Side-chain replacements in a minibinder directed at the adaptor protein MecA

The target was MecA from Oscillospiraceae, possibly a single domain of it: MFVLEIKRLSELEIKIILNEKDMRIMNISFTDFEKNSPRSEEFLSELMFILRETGLIKISEGNIEVDVALTGAGTINIYFRLPKGETRRTTELAIIAADPDELISKAAEIHKSYADKITKNGLYELPSGHALIFTIGYAHSTVAKKAQLKACTADSVLINKIKEYSPLVSDTPFDKLNFLS

The starting minibinder had 92 residues: MKKKKLSELTKEEIEEIVDKAIEKVGGVKYKKENNPADVLIKLGKLMGDLSYEEAVEMAEILVQILKKNPDISLEKFIRRGYLEFMAKKAKQ

The predicted pose of the binder on its target:
Amino acid sequence: MFVLEIKRLSELEIKIILNEKDMRIMNISFTDFEKNSPRSEEFLSELMFILRETGLIKISEGNIEVDVALTGAGTINIYFRLPKGETRRTTELAIIAADPDELISKAAEIHKSYADKITKNGLYELPSGHALIFTIGYAHSTVAKKAQLKACTADSVLINKIKEYSPLVSDTPFDKLNFLS
Amino acid sequence: MKKKKLSELTKEEIEEIVDKAIEKVGGVKYKKENNPADVLIKLGKLMGDLSYEEAVEMAEILVQILKKNPDISLEKFIRRGYLEFMAKKAKQ
């Protein structure tokens, strides 16, 4: 089936999903997006132009925010949205670990790569460990590394259950990572 | 009755599809590497074959790209042809 996978998330935001075949045909790679190479910038501009010309995006003047997320399934998610100041799309993720050293190690990797994109966070106590729950917003032209995010769960049922029933230990755990290292 | 897929067409049949698309826009200029019949064949192989109707649609897309940008590089030509085809299929 020859259909570009497009999901309209709102009047102001769409999601484009590129699989490995799409990327091969178009000669664009994960590395291009990860490094924000000139090839990736050119590709995103061209994609946006084509989406406007075909009428799939009806976005007026102004800056279009573009976020690229790499998935573990070998696909690329591209988000185009009209800014109204703050990030429109966020993802809530959790690091769950019994071993505090493992939790700290995973959190430090996330912080190193995404510190300026984390908008909310909290550390919760579980019967057998801890959950570090955080909200990450994708900024335009920034590539989120899927491998680092695969260490997290995005199970919203589980995350909401933890937030509802588990004691909150810290509401600024990522700030404290700087003091603990 | 279903028509032949792109892979089943002769070179002459493919060129006829492209020639009709060229006629619709009043002619195009292009680099030899960007011959739209050759690019159509290449895209068909990369995409896993096209139906006759899909081949016609792709030819029309390729010719419109050449009309707007006769100096386009081959890499960009293939990419834009693919993206425009896929975007048109996604439109409701």

The site on MecA comprised the N-terminal segment from Met1 to Ile6, a patch around Ile25, Met26 and Asn27, and a helical face running from Phe43 to Thr54 and into the loop at Leu56. The binder approached it mainly through helix 4, assisted by helix 2. All structures were modelled, and every effect on binding reported here was calculated rather than measured. Each design was built on, and compared with, the best one so far, termed the reference.

Predicted affinity for the L46F+E84M variant went up. In helix 2, Phe46 kept the leucine's contact with MecA Ile25 and also reached Lys21. In helix 4, Met84 extended from MecA Ile50 to Thr54, plausibly suiting that largely nonpolar surface better than glutamate. Although several contacts with MecA Phe2 disappeared, the design became the reference.

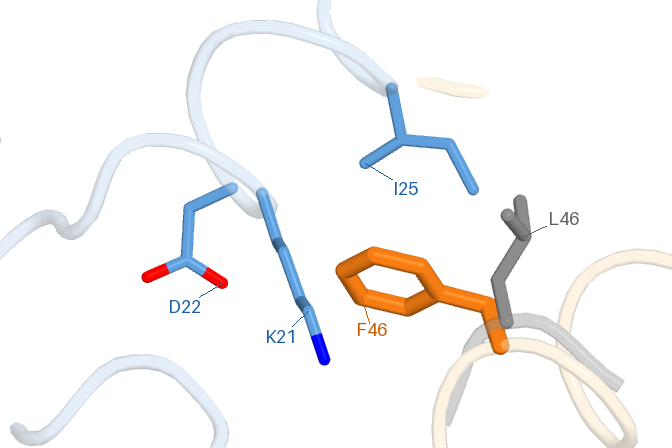
L46F beside MecA Lys21, Asp22 and Ile25, with the old binder overlaid on the new pose (old side chain gray, new orange, target residues blue). These views use one predicted model apiece and draw its polar contacts as dashes; some don't hold up in repeat predictions, and the text doesn't count them.

The E75S+Y82H variant's modelled binding fell far short of the reference. Binder Glu75 had hydrogen-bonded to MecA Asn27 and paired with Arg39, whereas serine found no stable partner. Binder Tyr82 had lain against MecA Leu4, Asp22, Ile25 and Met26, hydrogen-bonding to Asp22 and the Leu4 backbone; the smaller histidine retained only Met26.

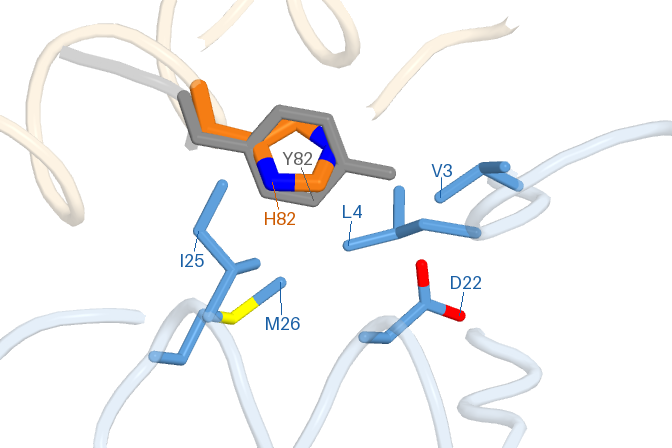
Y82H with MecA Leu4, Asp22, Ile25 and Met26.

Introduced into the reference, M47V+I78N impaired predicted binding. Binder Met47 had rested on MecA Val3 and Ile78 on MecA Ile25. The shorter valine and polar asparagine only grazed these partners, suggesting a loss of hydrophobic packing.

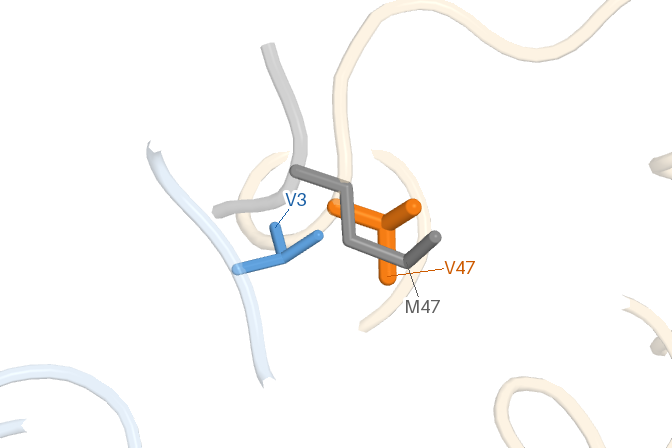
M47V with MecA Val3.

Computed affinity dropped sharply for R80Y+A90L. Both replacements lay in helix 4, where Arg80 had formed a salt bridge with MecA Glu46 and Ala90 had sat against MecA Ile6. No reliable pose emerged, so the new contacts could not be assessed.

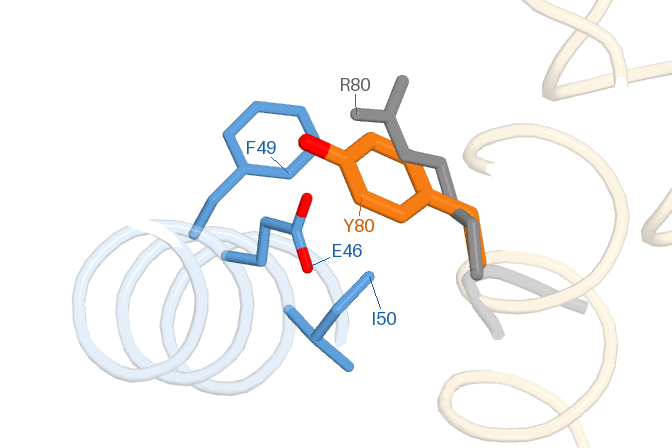
R80Y with MecA Glu46, Phe49 and Ile50.

The A87L+K88V variant was predicted to bind much less well than the reference. Binder Ala87 had touched MecA Thr54, while leucine reached Ile6, Ile50, Leu51 and Leu56; binder position 88 remained marginal. The added contacts did not explain the decline, although binder Met47 and Met84 lost contacts, perhaps because the bulkier leucine shifted the fit.

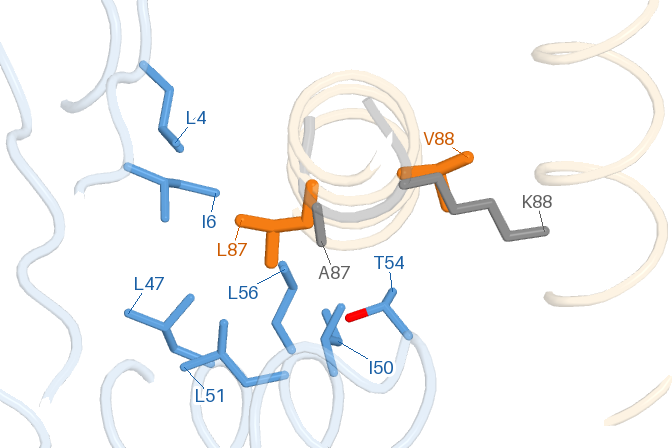
A87L+K88V with MecA Ile6, Ile50, Leu51, Thr54 and Leu56.

Placed in the reference, F46L+R79Y severely weakened modelled binding. Binder Leu46 gave up the contact with MecA Lys21. Binder Arg79 had lain along MecA Met26 and Phe43 and paired with Glu42 and Glu46. Tyrosine touched Met26 and Glu46 but offered this acidic patch no positive charge, a likely cost.

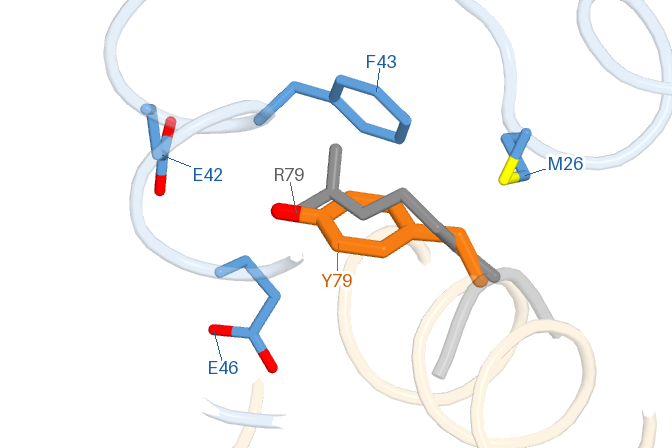
R79Y with MecA Met26, Glu42, Phe43 and Glu46.

Predicted affinity for R80Y+A90M was far lower. Binder Tyr80 spread over MecA Glu46, Phe49 and Ile50 but could not form the salt bridge, and neighbouring Arg79 lost its pairing with MecA Glu42. Binder Met90, like the alanine, touched only MecA Ile6.

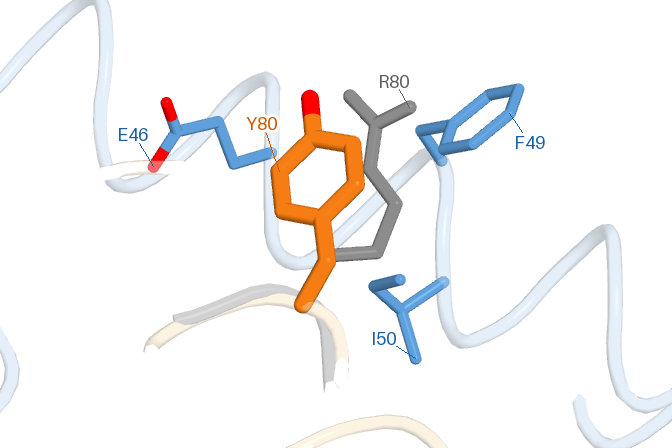
R80Y with MecA Glu46, Phe49 and Ile50, the old binder overlaid on the new pose.

The L43R+E75D variant greatly underperformed the reference in computed binding. In helix 2, Arg43 hydrogen-bonded to the backbone of MecA Arg24, where leucine had merely brushed Ile25. Binder Asp75 kept the hydrogen bond to MecA Asn27 but lost the salt bridge to Arg39, perhaps for want of length.

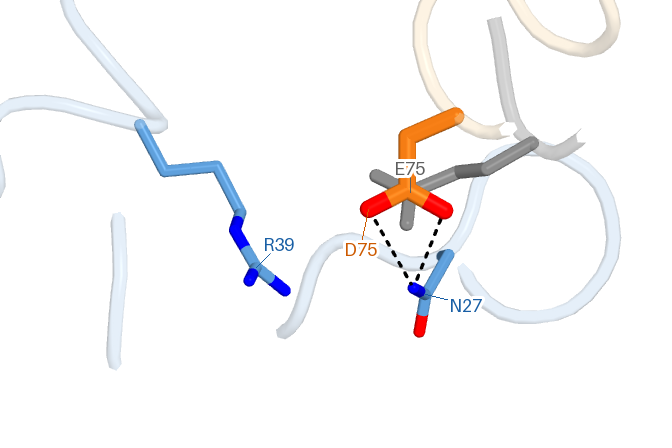
E75D with MecA Asn27 and Arg39.

Applied to the reference, R80H+Y82E strongly impaired predicted binding, and the pose was uncertain. Histidine, mostly neutral, was probably a poor substitute for arginine opposite MecA Glu46. Glutamate would have put a negative charge where the binder's tyrosine had met MecA Asp22 and its nonpolar neighbours.

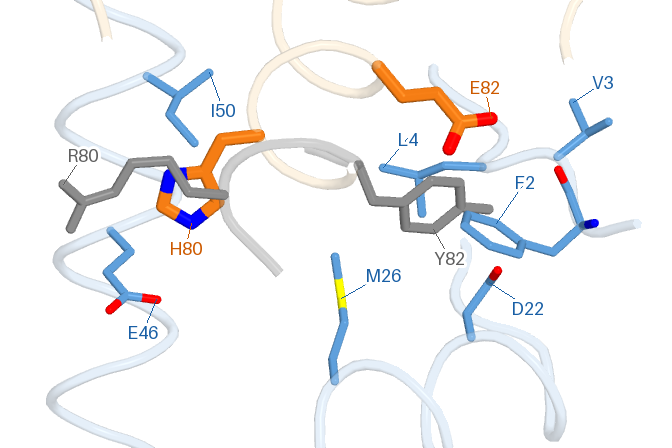
R80H+Y82E with MecA Leu4, Asp22, Met26, Glu46 and Ile50.

Modelled affinity fell steeply for E75Q+R80I. Binder Gln75 held neither MecA Asn27 nor Arg39, and Ile80 lay against MecA Glu46 and Ile50 without a salt bridge. Binder Lys76 also lost its pairing with MecA Glu42, so weaker charge complementarity was a reasonable explanation.

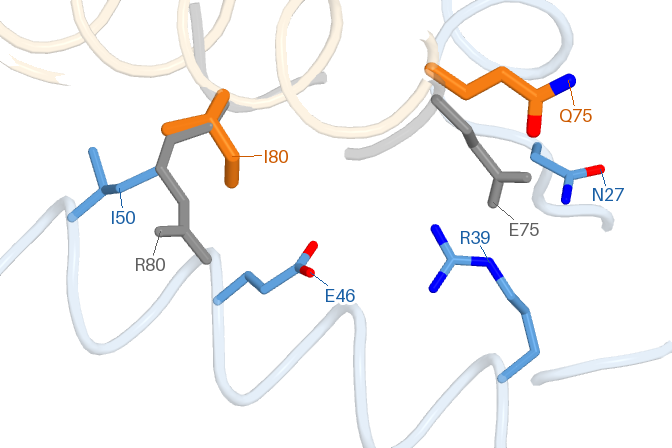
E75Q+R80I with MecA Asn27, Arg39, Glu46 and Ile50.

The F46Y+R79N variant's predicted binding lagged far behind the reference. Binder Tyr46 stayed on MecA Ile25 and exchanged packing against Lys21 for a backbone hydrogen bond. Binder Asn79 hydrogen-bonded to the MecA Met26 backbone but lost Phe43 and the salt bridges, again pointing to a role for positive charge.

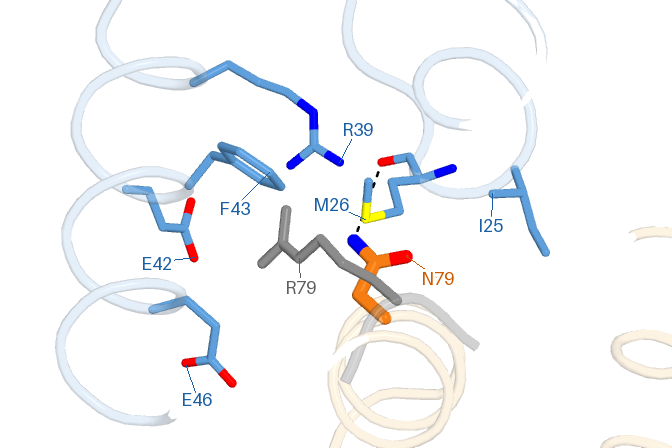
R79N with MecA Met26, Glu42, Phe43 and Glu46.

Swapped into the reference, M47I+Y82K greatly reduced computed binding. The replacements put a branched side chain at the binder's contact with MecA Val3 and a charge into the patch around MecA Ile25 and Met26. Without a dependable pose, the cause remained unresolved.

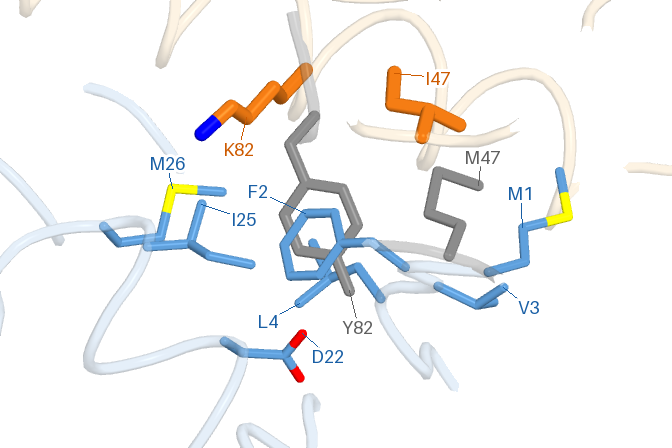
M47I+Y82K with MecA Val3, Leu4, Asp22, Ile25 and Met26.

Predicted affinity for Y82I+A90S declined greatly. Binder Ile82 met MecA Phe2 and Met26 but lacked the tyrosine's hydrogen bonds and broader packing. Binder Ser90 kept the contact with MecA Ile6, though serine suits both helices and nonpolar neighbours less well than alanine.

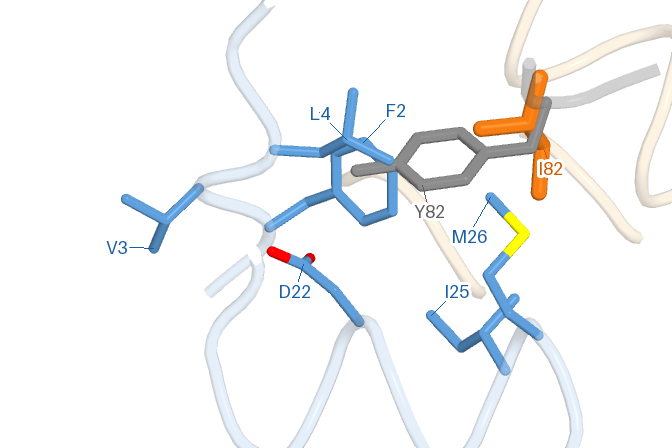
Y82I with MecA Phe2, Leu4, Asp22 and Met26.

The Y82L+M86K variant outperformed the reference in modelled binding and replaced it. Binder Leu82 touched MecA Phe2 and Met26, just as isoleucine had, so the tyrosine's hydrogen bonds were dispensable in this combination. Where binder Met86 had rested on MecA Val3 and Leu4, lysine lay along Phe2 and Val3 and hydrogen-bonded to the Val3 backbone. Binder Phe46 also gained a main-chain hydrogen bond with MecA Phe2. A better hold on the target's N-terminus, or leucine's greater helix propensity than isoleucine, may have contributed, but neither replacement was tested alone.

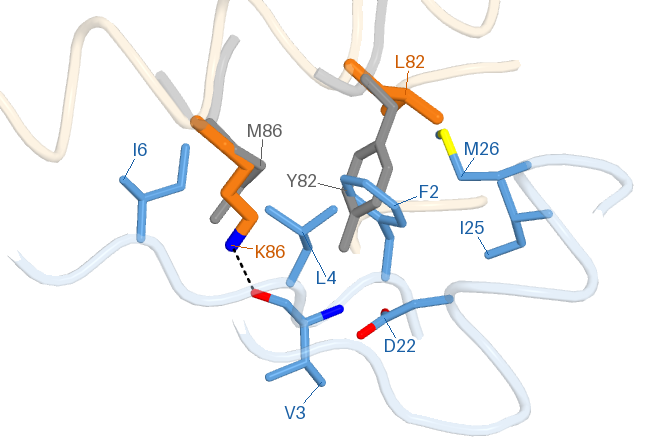
Y82L+M86K with MecA Phe2, Val3, Leu4 and Met26.

Added to this reference, M47W+E75Y weakened predicted binding. Binder Trp47 touched MecA Phe2 as methionine now did, while Tyr75 traded the hydrogen bond to MecA Asn27 for packing on Met26 and a bond to its backbone. Binder Phe46 lost MecA Ile25, and Lys86 moved its hydrogen bond from MecA Val3 to Leu4, suggesting that the larger rings disturbed the fit.

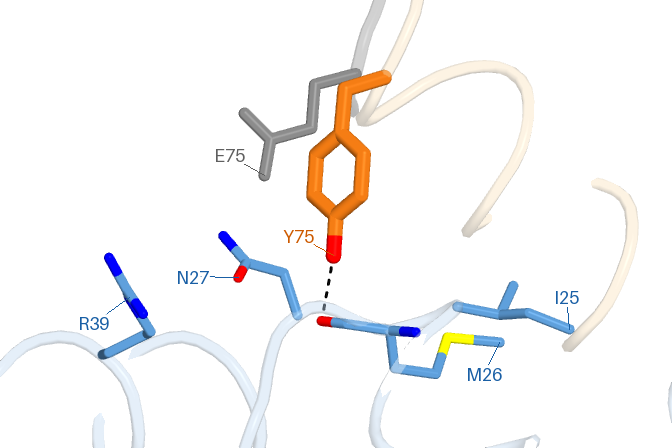
E75Y with MecA Ile25, Met26, Asn27 and Arg39.

Computed affinity for F46L+R79K rose, and the design became the reference. Binder Leu46 preserved the phenylalanine's interactions with MecA Phe2 and Ile25. Binder Lys79, like arginine in the preceding reference, lay on MecA Met26 and hydrogen-bonded to its backbone, but it lost Phe43. The contacts did not explain the gain. Unlike tyrosine and asparagine, however, lysine kept the positive charge.

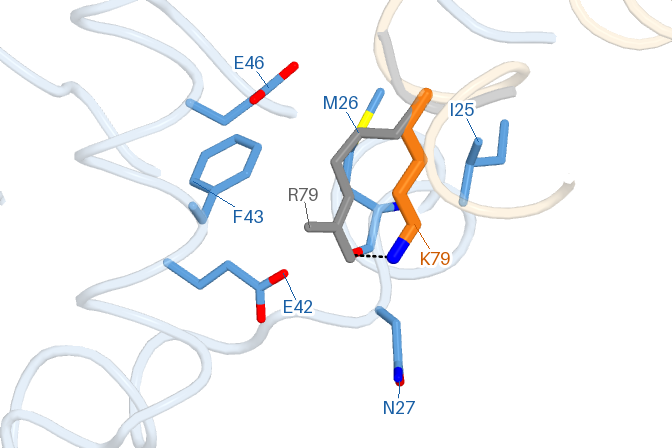
R79K with MecA Met26, Glu42, Phe43 and Glu46.

The K68H+R80Y variant was predicted to bind less well than the reference. In helix 3, Lys68 had paired with MecA Glu53, whereas histidine made no lasting contact. Binder Tyr80 touched MecA Glu46 and Ile50, but the arginine's salt bridge and contact with MecA Phe49 were gone. Both replacements removed positive charge facing glutamates, which probably accounted for the decline.

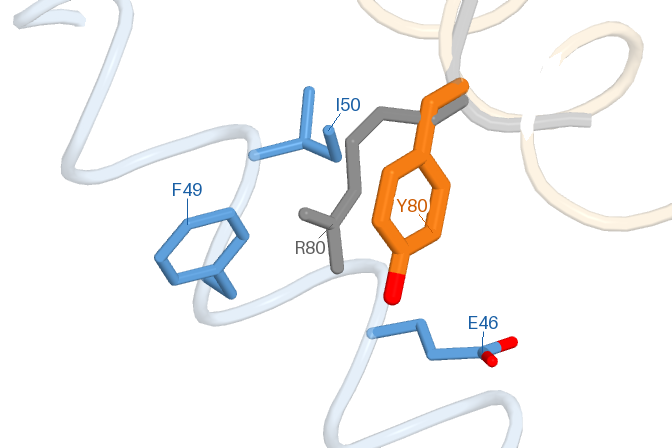
R80Y with MecA Glu46, Phe49 and Ile50.

The best design overall carried R79K+Y82L+E84M+M86K, position 46 having returned to leucine. Its interface was modelled with confidence, and its predicted binding far exceeded that of the starting design.

Its sequence was: MKKKKLSELTKEEIEEIVDKAIEKVGGVKYKKENNPADVLIKLGKLMGDLSYEEAVEMAEILVQILKKNPDISLEKFIKRGLLMFKAKKAKQ

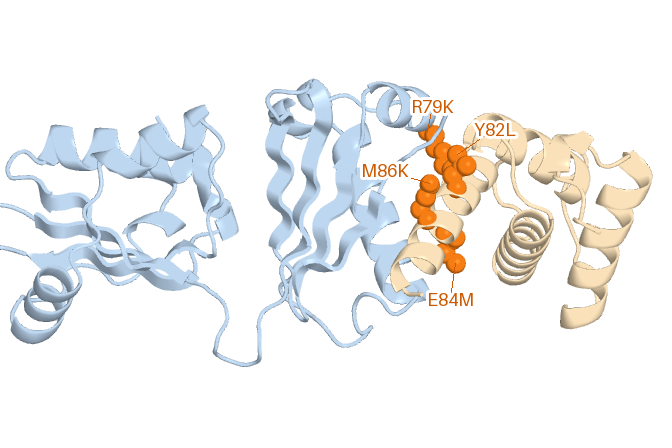
The final complex, with MecA pale blue, the binder pale orange and side chains differing from the start as orange spheres.

Because replacements came in pairs, preferences at single positions remained inferences. The predictions favored a nonpolar core on helix 4: Leu82 against MecA Phe2 and Met26, the unvaried Leu83 against MecA Leu4, Met26, Leu47 and Ile50, and Met84 against MecA Ile50 and Thr54. Binder Leu46, Met47 and Lys86 held the target's N-terminus through packing and backbone hydrogen bonds. Positive side chains were favored at binder position 79, beside MecA Met26, and at 80 and 68, opposite MecA Glu46 and Glu53. Small alanines appeared to suit binder positions 87 and 90.

The predictions argued against removing those positive charges, enlarging those alanines, or placing histidine or a charged residue at binder position 82. Every design that replaced binder Met47 or Glu75 also fared worse, although Glu75 made no steady contact in the final model. Additional nonpolar contacts were not in themselves enough to improve predicted binding.